The target surface covered by this nanobody is a hydrophobic patch formed by two helices, bordered by loops that offer charged side chains and exposed backbone. It belongs to the GTP-dependent dephospho-CoA kinase of Hyperthermus butylicus. All structures and binding changes here are computational predictions rather than observations.

Target sequence: MYHLFHSRLCLPQGLRSLLAQRMPAAKLLPNDSAVAAYARHRRVVAVGDRVSETLIRHGVKPWVMVFDCVEARRDKTCPSIPEGYAILRTRNERSTVEPGAVEVIRKALRQGHTVVRVDGEEDLLALPALLYGDVGSVVLYGLPGKGVVAAAVNREAKLLAMRVLEFFEPC

Starting nanobody: QLQLVESGGGLVQAGGSMRLSCAASGFSLDKVPGWHRQAPGKQRELVAKIIDDSTSYDDSVKGRFTISRDNTKNTVYLQMNSLKVEDTAVYYCAAMVVIPGELVFYWGQGTQVTVSS

Backbone model:
């Protein structure tokens, strides 16, 4: 459909503050209990360490989890990976959307029950998750200082994700 | 009321020049303005953008079009030189803006540019 990812895309600095806001028509979930309740009966793509940990701790198994959890300390703050999940690894540098990471996200979305471990930063991969996610699924991601955003995957969300990515710069 | 208004379109001969303007009311264009165009029977495409004073262009217009901004007038311009028949389209200005708690993408109503051979 769209070949936005011919090269690495960099987030322009001026766009970063705009992306700190929730997407149109997305729900803001204020606490862990609300996040778990919302996710329990939906196909979920969780982007971020914290939201992924919240879901697993509450017994919710996402369709896909995407997180970077640094394992240098080997502590238990990283989300536990449910039995039977595939683990895919990719690199995604801070403030970028890497073509290789997008292809790994697409593979994860097609197969499900998959963790994508990101070397770098996973935040912006919510955009390809929206763009390529199945209609009817939901992308959950953290919005610092505000909570967890639930963005339903539909044609409008896919179009908006594409338009946002068009403002990124090849780098 | 939040509004984007394009002006400056019209008929021009191939090889000519034209300048489009986009005036915003109700919000600032200082962050993420862009120009798109839609040719007959085609999808709307991004032509030029300016973010943090950094400009970027579609390959089809690079070197011929220049986007610029006048923050005192809350207006963005598209200078179009060496126009080709293929540049014929409705031109739209667009912006991503924040209203409280939400990212919103705004479009103008468009201005027609027709390039004759």
């Amino acid at each position: 459909m769209y070949h936005l990812f011919h090269s690495r895309l960099c987030l322009p600095q001026g766009l970063r503050s705009l992306l700190a806001q929730r997407m149109p028509a997305a729900k803001l979930l204020p606490n862990d209990s609300a996040v778990a309740a919302y996710a329990r009966h939906r196909r979920v793509v969780a982007v971020g360490d914290r939201v992924s940990e919240t879901l697993i701790r509450h017994g919710v198994k996402p369709w896909v989890m995407v997180f970077d959890c640094v394992e240098a300390r080997r502590d238990k703050t990283c989300p536990s990976i449910p039995e039977g999940y595939a683990i895919l690894r990719t690199r995604n540098e801070r403030s970028t959307v890497e073509p290789g990471a997008v292809e790994v996200i697409r593979k994860a979305l097609r197969q499900g029950h998959t963790v994508v471990r990101v070397d770098g930063e996973e935040d912006l991969l919510a955009l390809p998750a929206l763009l390529y996610g199945d209609v009817g699924s939901v992308v959950l991601y953290g919005l610092p200082g505000k909570g967890v955003v639930a963005a339903a995957v539909n044609r409008e969300a896919k179009l908006l994700a594409m338009r946002v990515l068009e403002f990124f710069e090849p780098c | 009321q939040l509004q984007l208004v394009e002006s400056g379109g019209g008929l021009v001969q191939a090889g000519g020049s034209m300048r489009l303007s986009c005036a915003a009311s109700g919000f600032s264009l200082d962050k993420v303005p862009g120009w798109h165009r839609q040719a007959p029977g085609k999808q709307r495409e991004l032509v030029a953008k300016i973010i943090d004073d950094s400009t970027s262009y579609d390959d089809s217009v690079k070197g011929r079009f220049t986007i610029s901004r006048d923050n005192t007038k809350n207006t963005v311009y598209l200078q179009m030189n060496s126009l080709k028949v293929e540049d014929t389209a409705v031109y739209y200005c667009a912006a991503m803006v924040v209203i409280p708690g939400e990212l919103v993408f705004y479009w103008g109503q468009g201005t027609q540019v027709t390039v004759s051979s």

Residues are numbered sequentially along each chain, not by an antibody scheme. At the start, the binder's Val32 and Met96 share the patch around the target's Leu15, Leu18, Val164 and Phe167. Each trial modifies the template, meaning the best design so far.

Trial 1. What happens with K49Y in CDR2 and M96I in CDR3?

Result: The pair is predicted to impair binding and is set aside. The binder's Lys49 normally hydrogen bonds to the target backbone at Glu166, Phe167 and Phe168 and forms a salt bridge with Glu169. Tyrosine probably cannot do the same, but the variant has no reliable pose, and either replacement could be responsible.

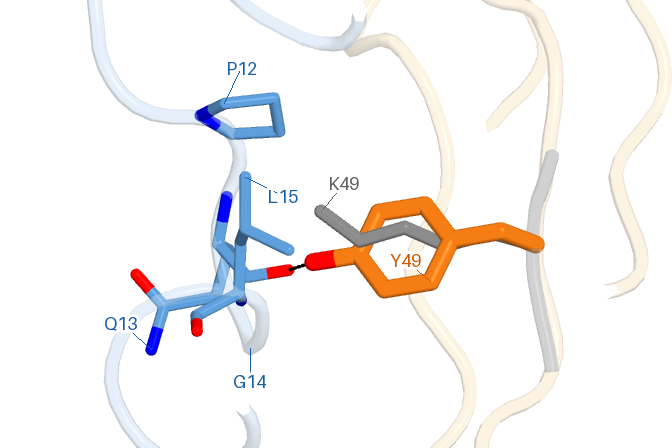
K49Y near target Pro12 to Leu15, with the old binder laid onto the new pose, the old side chain gray, the new one orange and target residues blue. Only one of the repeated predictions is pictured each time, with dashes for its possible hydrogen bonds; the text counts only contacts that most of the models share.

Trial 2. How does the binder respond to P33A in CDR1 together with M96F?

Result: These replacements are predicted to improve binding greatly, and both enter the template. The binder's Phe96 keeps methionine's contacts with target Leu15, Val164 and Phe167 and also reaches Leu160 and Arg163, suggesting that the ring fills the patch better. Binder position 33 only grazes target Phe167 before and after, although removing a proline could matter through loop shape.

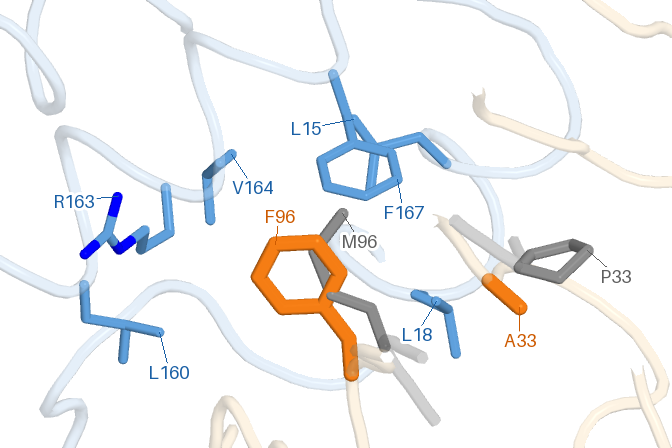
M96F and P33A with target Leu15, Leu18, Leu160, Arg163, Val164 and Phe167.

Trial 3. What does K49W do on its own?

Result: It is predicted to destabilize the complex severely, so lysine stays. No dependable pose emerges. Tryptophan is bulky and uncharged, and so seems poorly suited to a site where lysine meets the target's backbone and acidic Glu169.

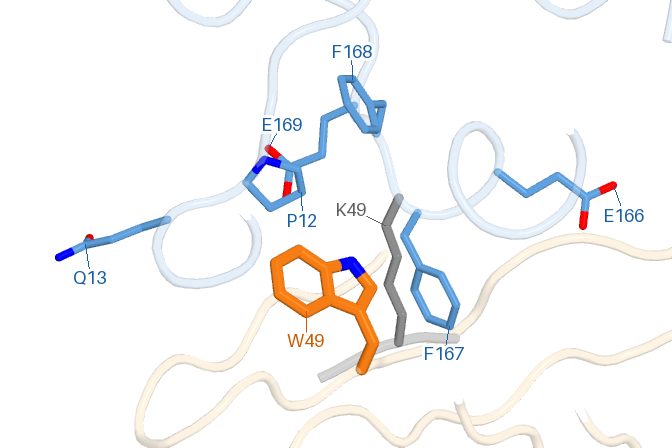
K49W with target Pro12, Gln13 and Glu166 to Glu169.

Trial 4. What follows from F96E?

Result: Glutamate is predicted to impair binding sharply and is dropped. The model cannot place this variant with confidence. The likely cost is trading a ring nestled against the target's Leu15, Val164 and Phe167 for a charge that prefers water.

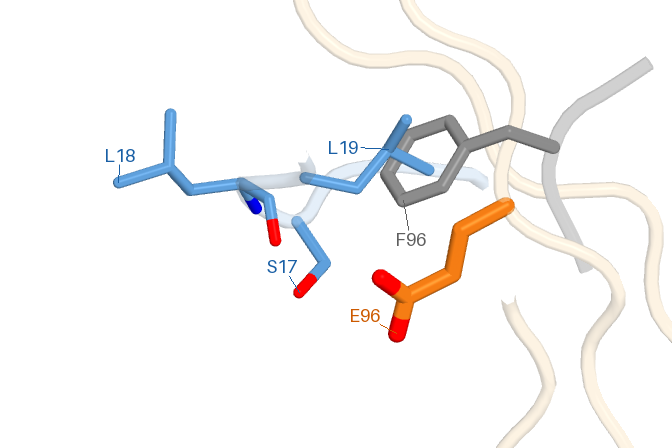
F96E near target Ser17, Leu18 and Leu19, with the old binder laid onto the new pose.

Trial 5. How do two CDR2 replacements, K49Y and S56F, fare together?

Result: They are predicted to destabilize the complex greatly, and the template stands. The binder's Lys49 and Ser56 both make polar contacts with target Glu169, which these aromatic rings are unlikely to reproduce. The new pose is too uncertain to interpret.

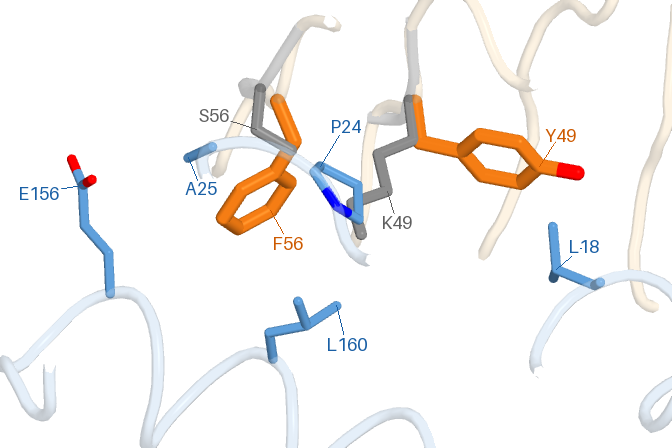
K49Y and S56F near target Leu18, Pro24 and Leu160, with the old binder superimposed on the new pose.

Trial 6. What about V32Q in CDR1, combined with F96M?

Result: Binding is predicted to stay about the same, and the template is kept. The binder's Met96 gives up target Leu160 and Arg163, while its Gln32 adds target Leu15 to valine's contacts with Leu18 and Phe167. Glutamine may offset the missing ring, or Ala33 may have contributed more in trial 2 than its contacts suggest.

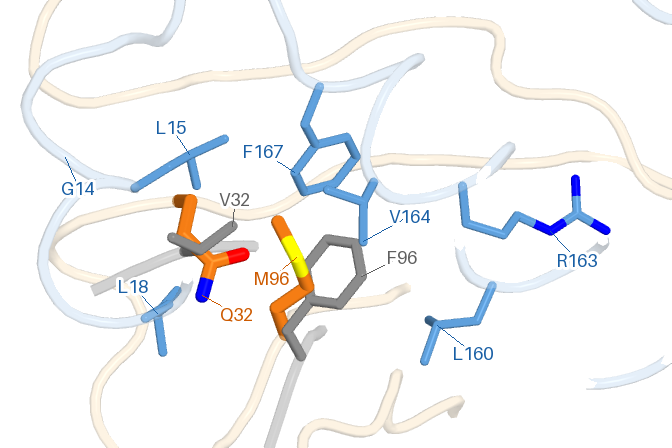
F96M and V32Q with target Leu15, Leu18, Leu160, Arg163, Val164 and Phe167.

Trial 7. And if F96M is paired with F105V in CDR3?

Result: This combination is predicted to impair binding and is not kept. The binder's Met96 again falls short of target Leu160 and Arg163, though its Val105 touches both, where Phe105 touches only the arginine. Two smaller side chains may cover the patch less fully, but their effects cannot be separated.

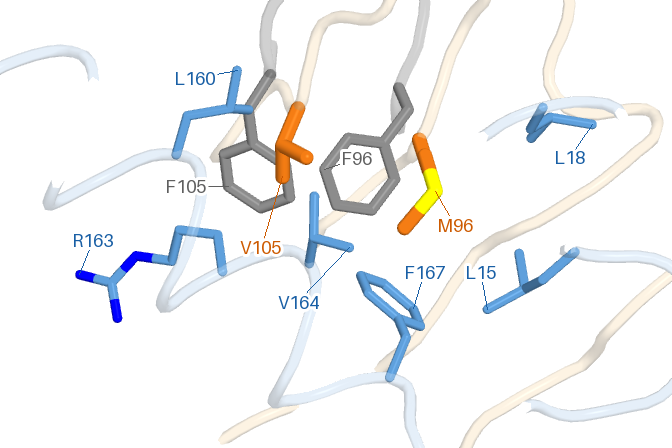
F96M and F105V with target Leu15, Leu18, Leu160, Arg163, Val164 and Phe167.

Trial 8. What comes of adding a side chain in CDR3 with G101Q?

Result: Predicted stability is essentially unchanged, so glycine remains. Where glycine only brushes the target's Arg22, glutamine rests against it and hydrogen bonds to it. Contacts also shift elsewhere, including loss of the binder's Lys49 salt bridge, so gains and losses may cancel.

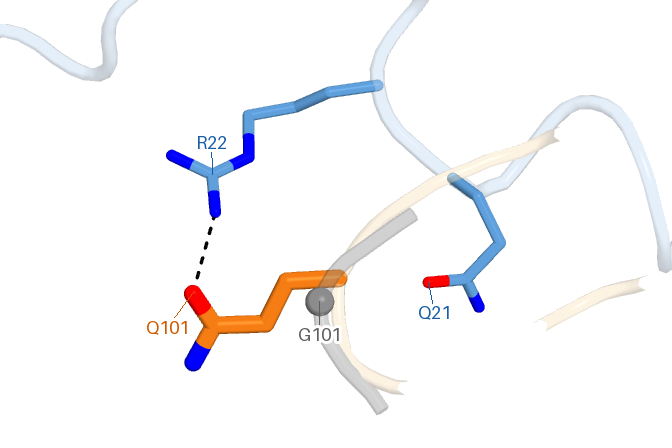
G101Q near target Gln21 and Arg22, with the old binder laid onto the new pose.

Trial 9. What is the effect of K49W with F105Q?

Result: The pair is predicted to impair binding severely and is discarded. It removes the binder's Lys49 hydrogen bonds and the ring lying against target Arg163, leaving no trustworthy pose. Since K49W does similar damage alone, little can be learned about the glutamine.

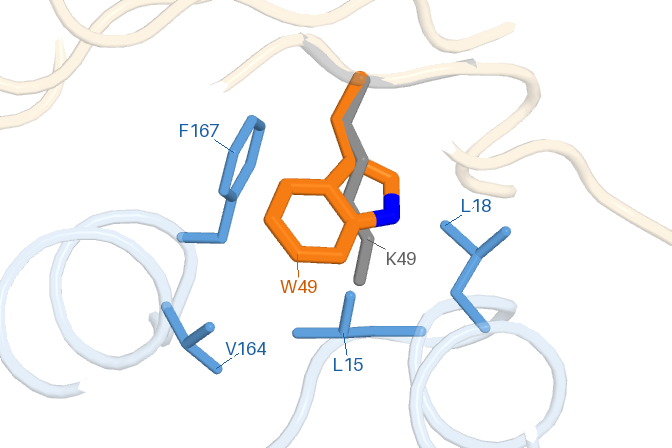
K49W near target Leu15, Leu18, Val164 and Phe167, with the old binder superimposed on the new pose.

Trial 10. How does P100R in CDR3 compare with the template?

Result: Arginine is predicted to stabilize the complex and is carried forward. Proline has no lasting target contact, whereas the backbone of the binder's Arg100 hydrogen bonds to target Arg22, against which the binder's Glu102 now also settles. The benefit may therefore come from a freer loop rather than from the added charge.

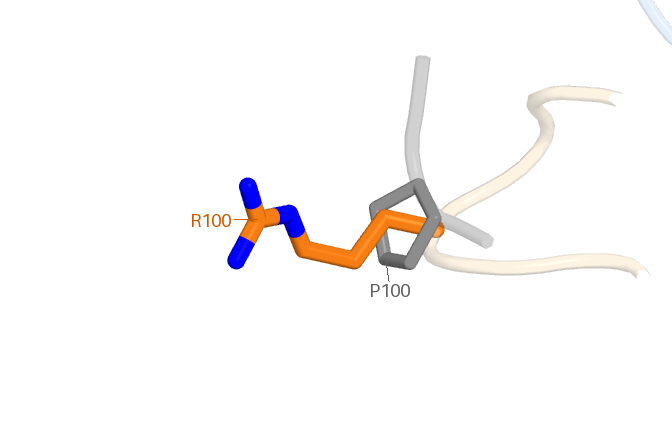
P100R, with no target residue close enough to be drawn.

Trial 11. What do I51W in CDR2 and F105Y bring?

Result: Together they are predicted to improve binding, giving a new template. The binder's Trp51 keeps isoleucine's contact with target Pro12 but exchanges Gly14 and Phe167 for Glu169. Its Tyr105 lies against target Arg163 and Phe167, just as phenylalanine does. A broad ring beside proline is a plausible gain, although neither replacement is tested alone.

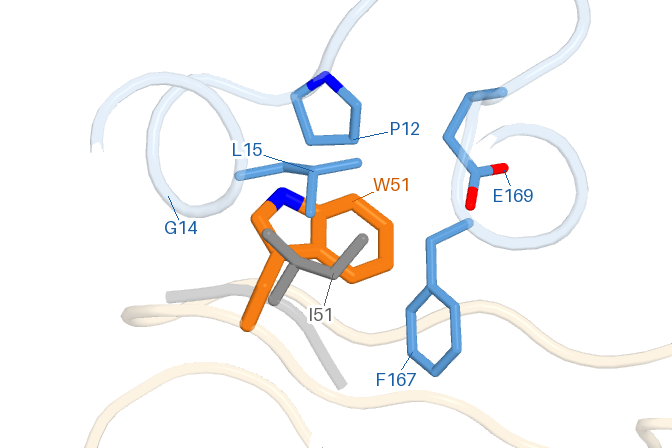
I51W with target Pro12, Gly14, Leu15, Phe167 and Glu169.

Trial 12. Where does W51S lead when joined by V104R in CDR3?

Result: The pair is predicted to leave binding roughly unchanged and is not adopted. The binder's Ser51 retains target Pro12 but loses Glu169, while its Arg104 reaches target Pro24 from a position where valine has no steady partner. A loss at one edge may balance a gain at the other.

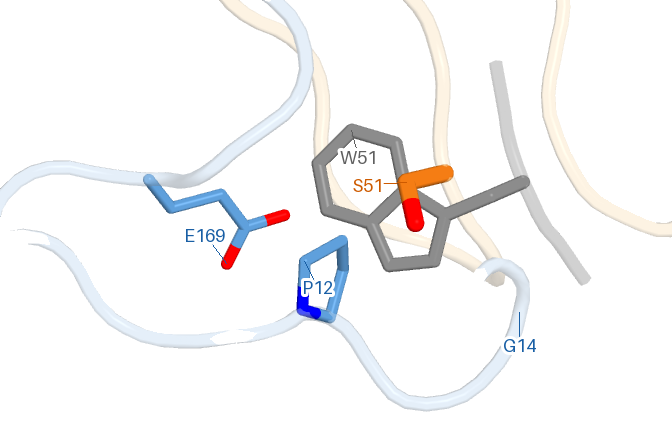
W51S with target Pro12, Gly14 and Glu169.

Trial 13. How do the aliphatic replacements W51V and F96L perform?

Result: They are predicted to destabilize the complex, so both rings stay. The binder's Leu96 holds only target Val164 and Phe167, losing Leu15, Leu18, Leu160 and Arg163. Its Val51 keeps target Pro12 and trades Glu169 for Gly14. Thinner coverage of the central patch is a likely cause, though both replacements may contribute.

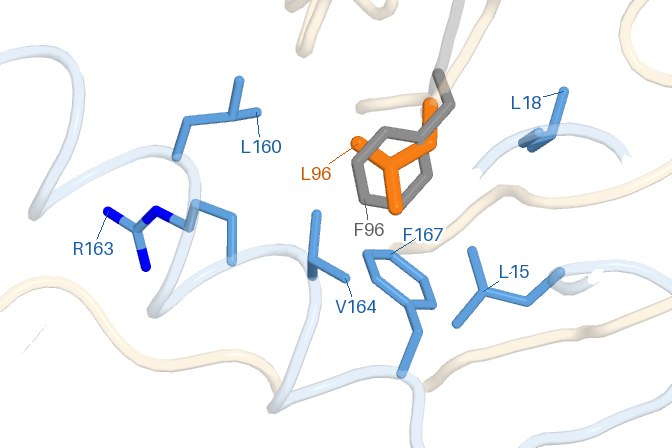
F96L with target Leu15, Leu18, Leu160, Arg163, Val164 and Phe167.

Trial 14. What does V104H do by itself?

Result: Histidine is predicted to improve binding and joins the template. Unlike valine, it rests on the target's Pro24, probably extending the interface along that loop. The binder's Trp51 also picks up target Gly14.

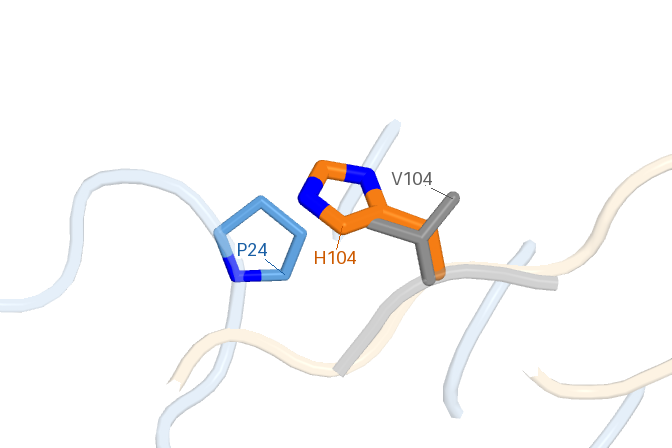
V104H with target Pro24.

The best design overall comes from trial 14. It carries P33A, I51W, M96F, P100R, V104H and F105Y, and is predicted to bind far better than the start.

Final nanobody: QLQLVESGGGLVQAGGSMRLSCAASGFSLDKVAGWHRQAPGKQRELVAKIWDDSTSYDDSVKGRFTISRDNTKNTVYLQMNSLKVEDTAVYYCAAFVVIRGELHYYWGQGTQVTVSS

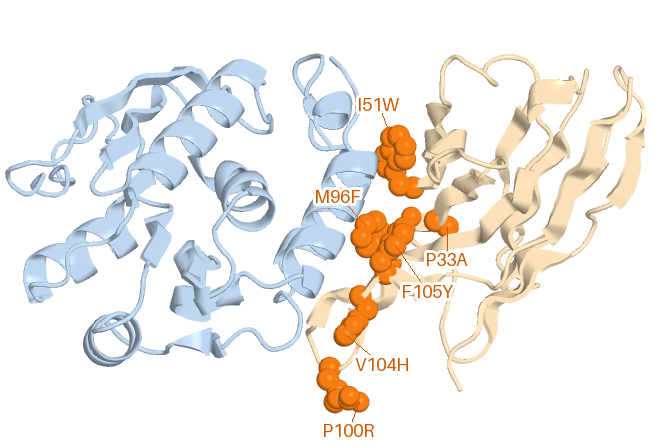
The whole final complex, with the target pale blue, the binder pale orange and side chains that differ from the start as orange spheres.

The predictions favor a binder that covers the target's hydrophobic patch with phenylalanine at position 96, supported by its own Val32 and Leu103. They also favor lysine at binder position 49, hydrogen bonded to the target backbone at Glu166 and Phe168. Its salt bridge to target Glu169 seems less essential, since several variants lose it with no net predicted cost.

Around that center, the favored binder has tryptophan at 51 against target Pro12, histidine at 104 against target Pro24, and an aromatic ring at 105 beside target Arg163. Arginine replaces proline at binder position 100, where the backbone meets target Arg22, and alanine replaces it at 33, with an uncertain share of the credit. The predictions argue against bulky aromatics at binder position 49, a negative charge at 96, and shrinking 96 together with 51 or 105.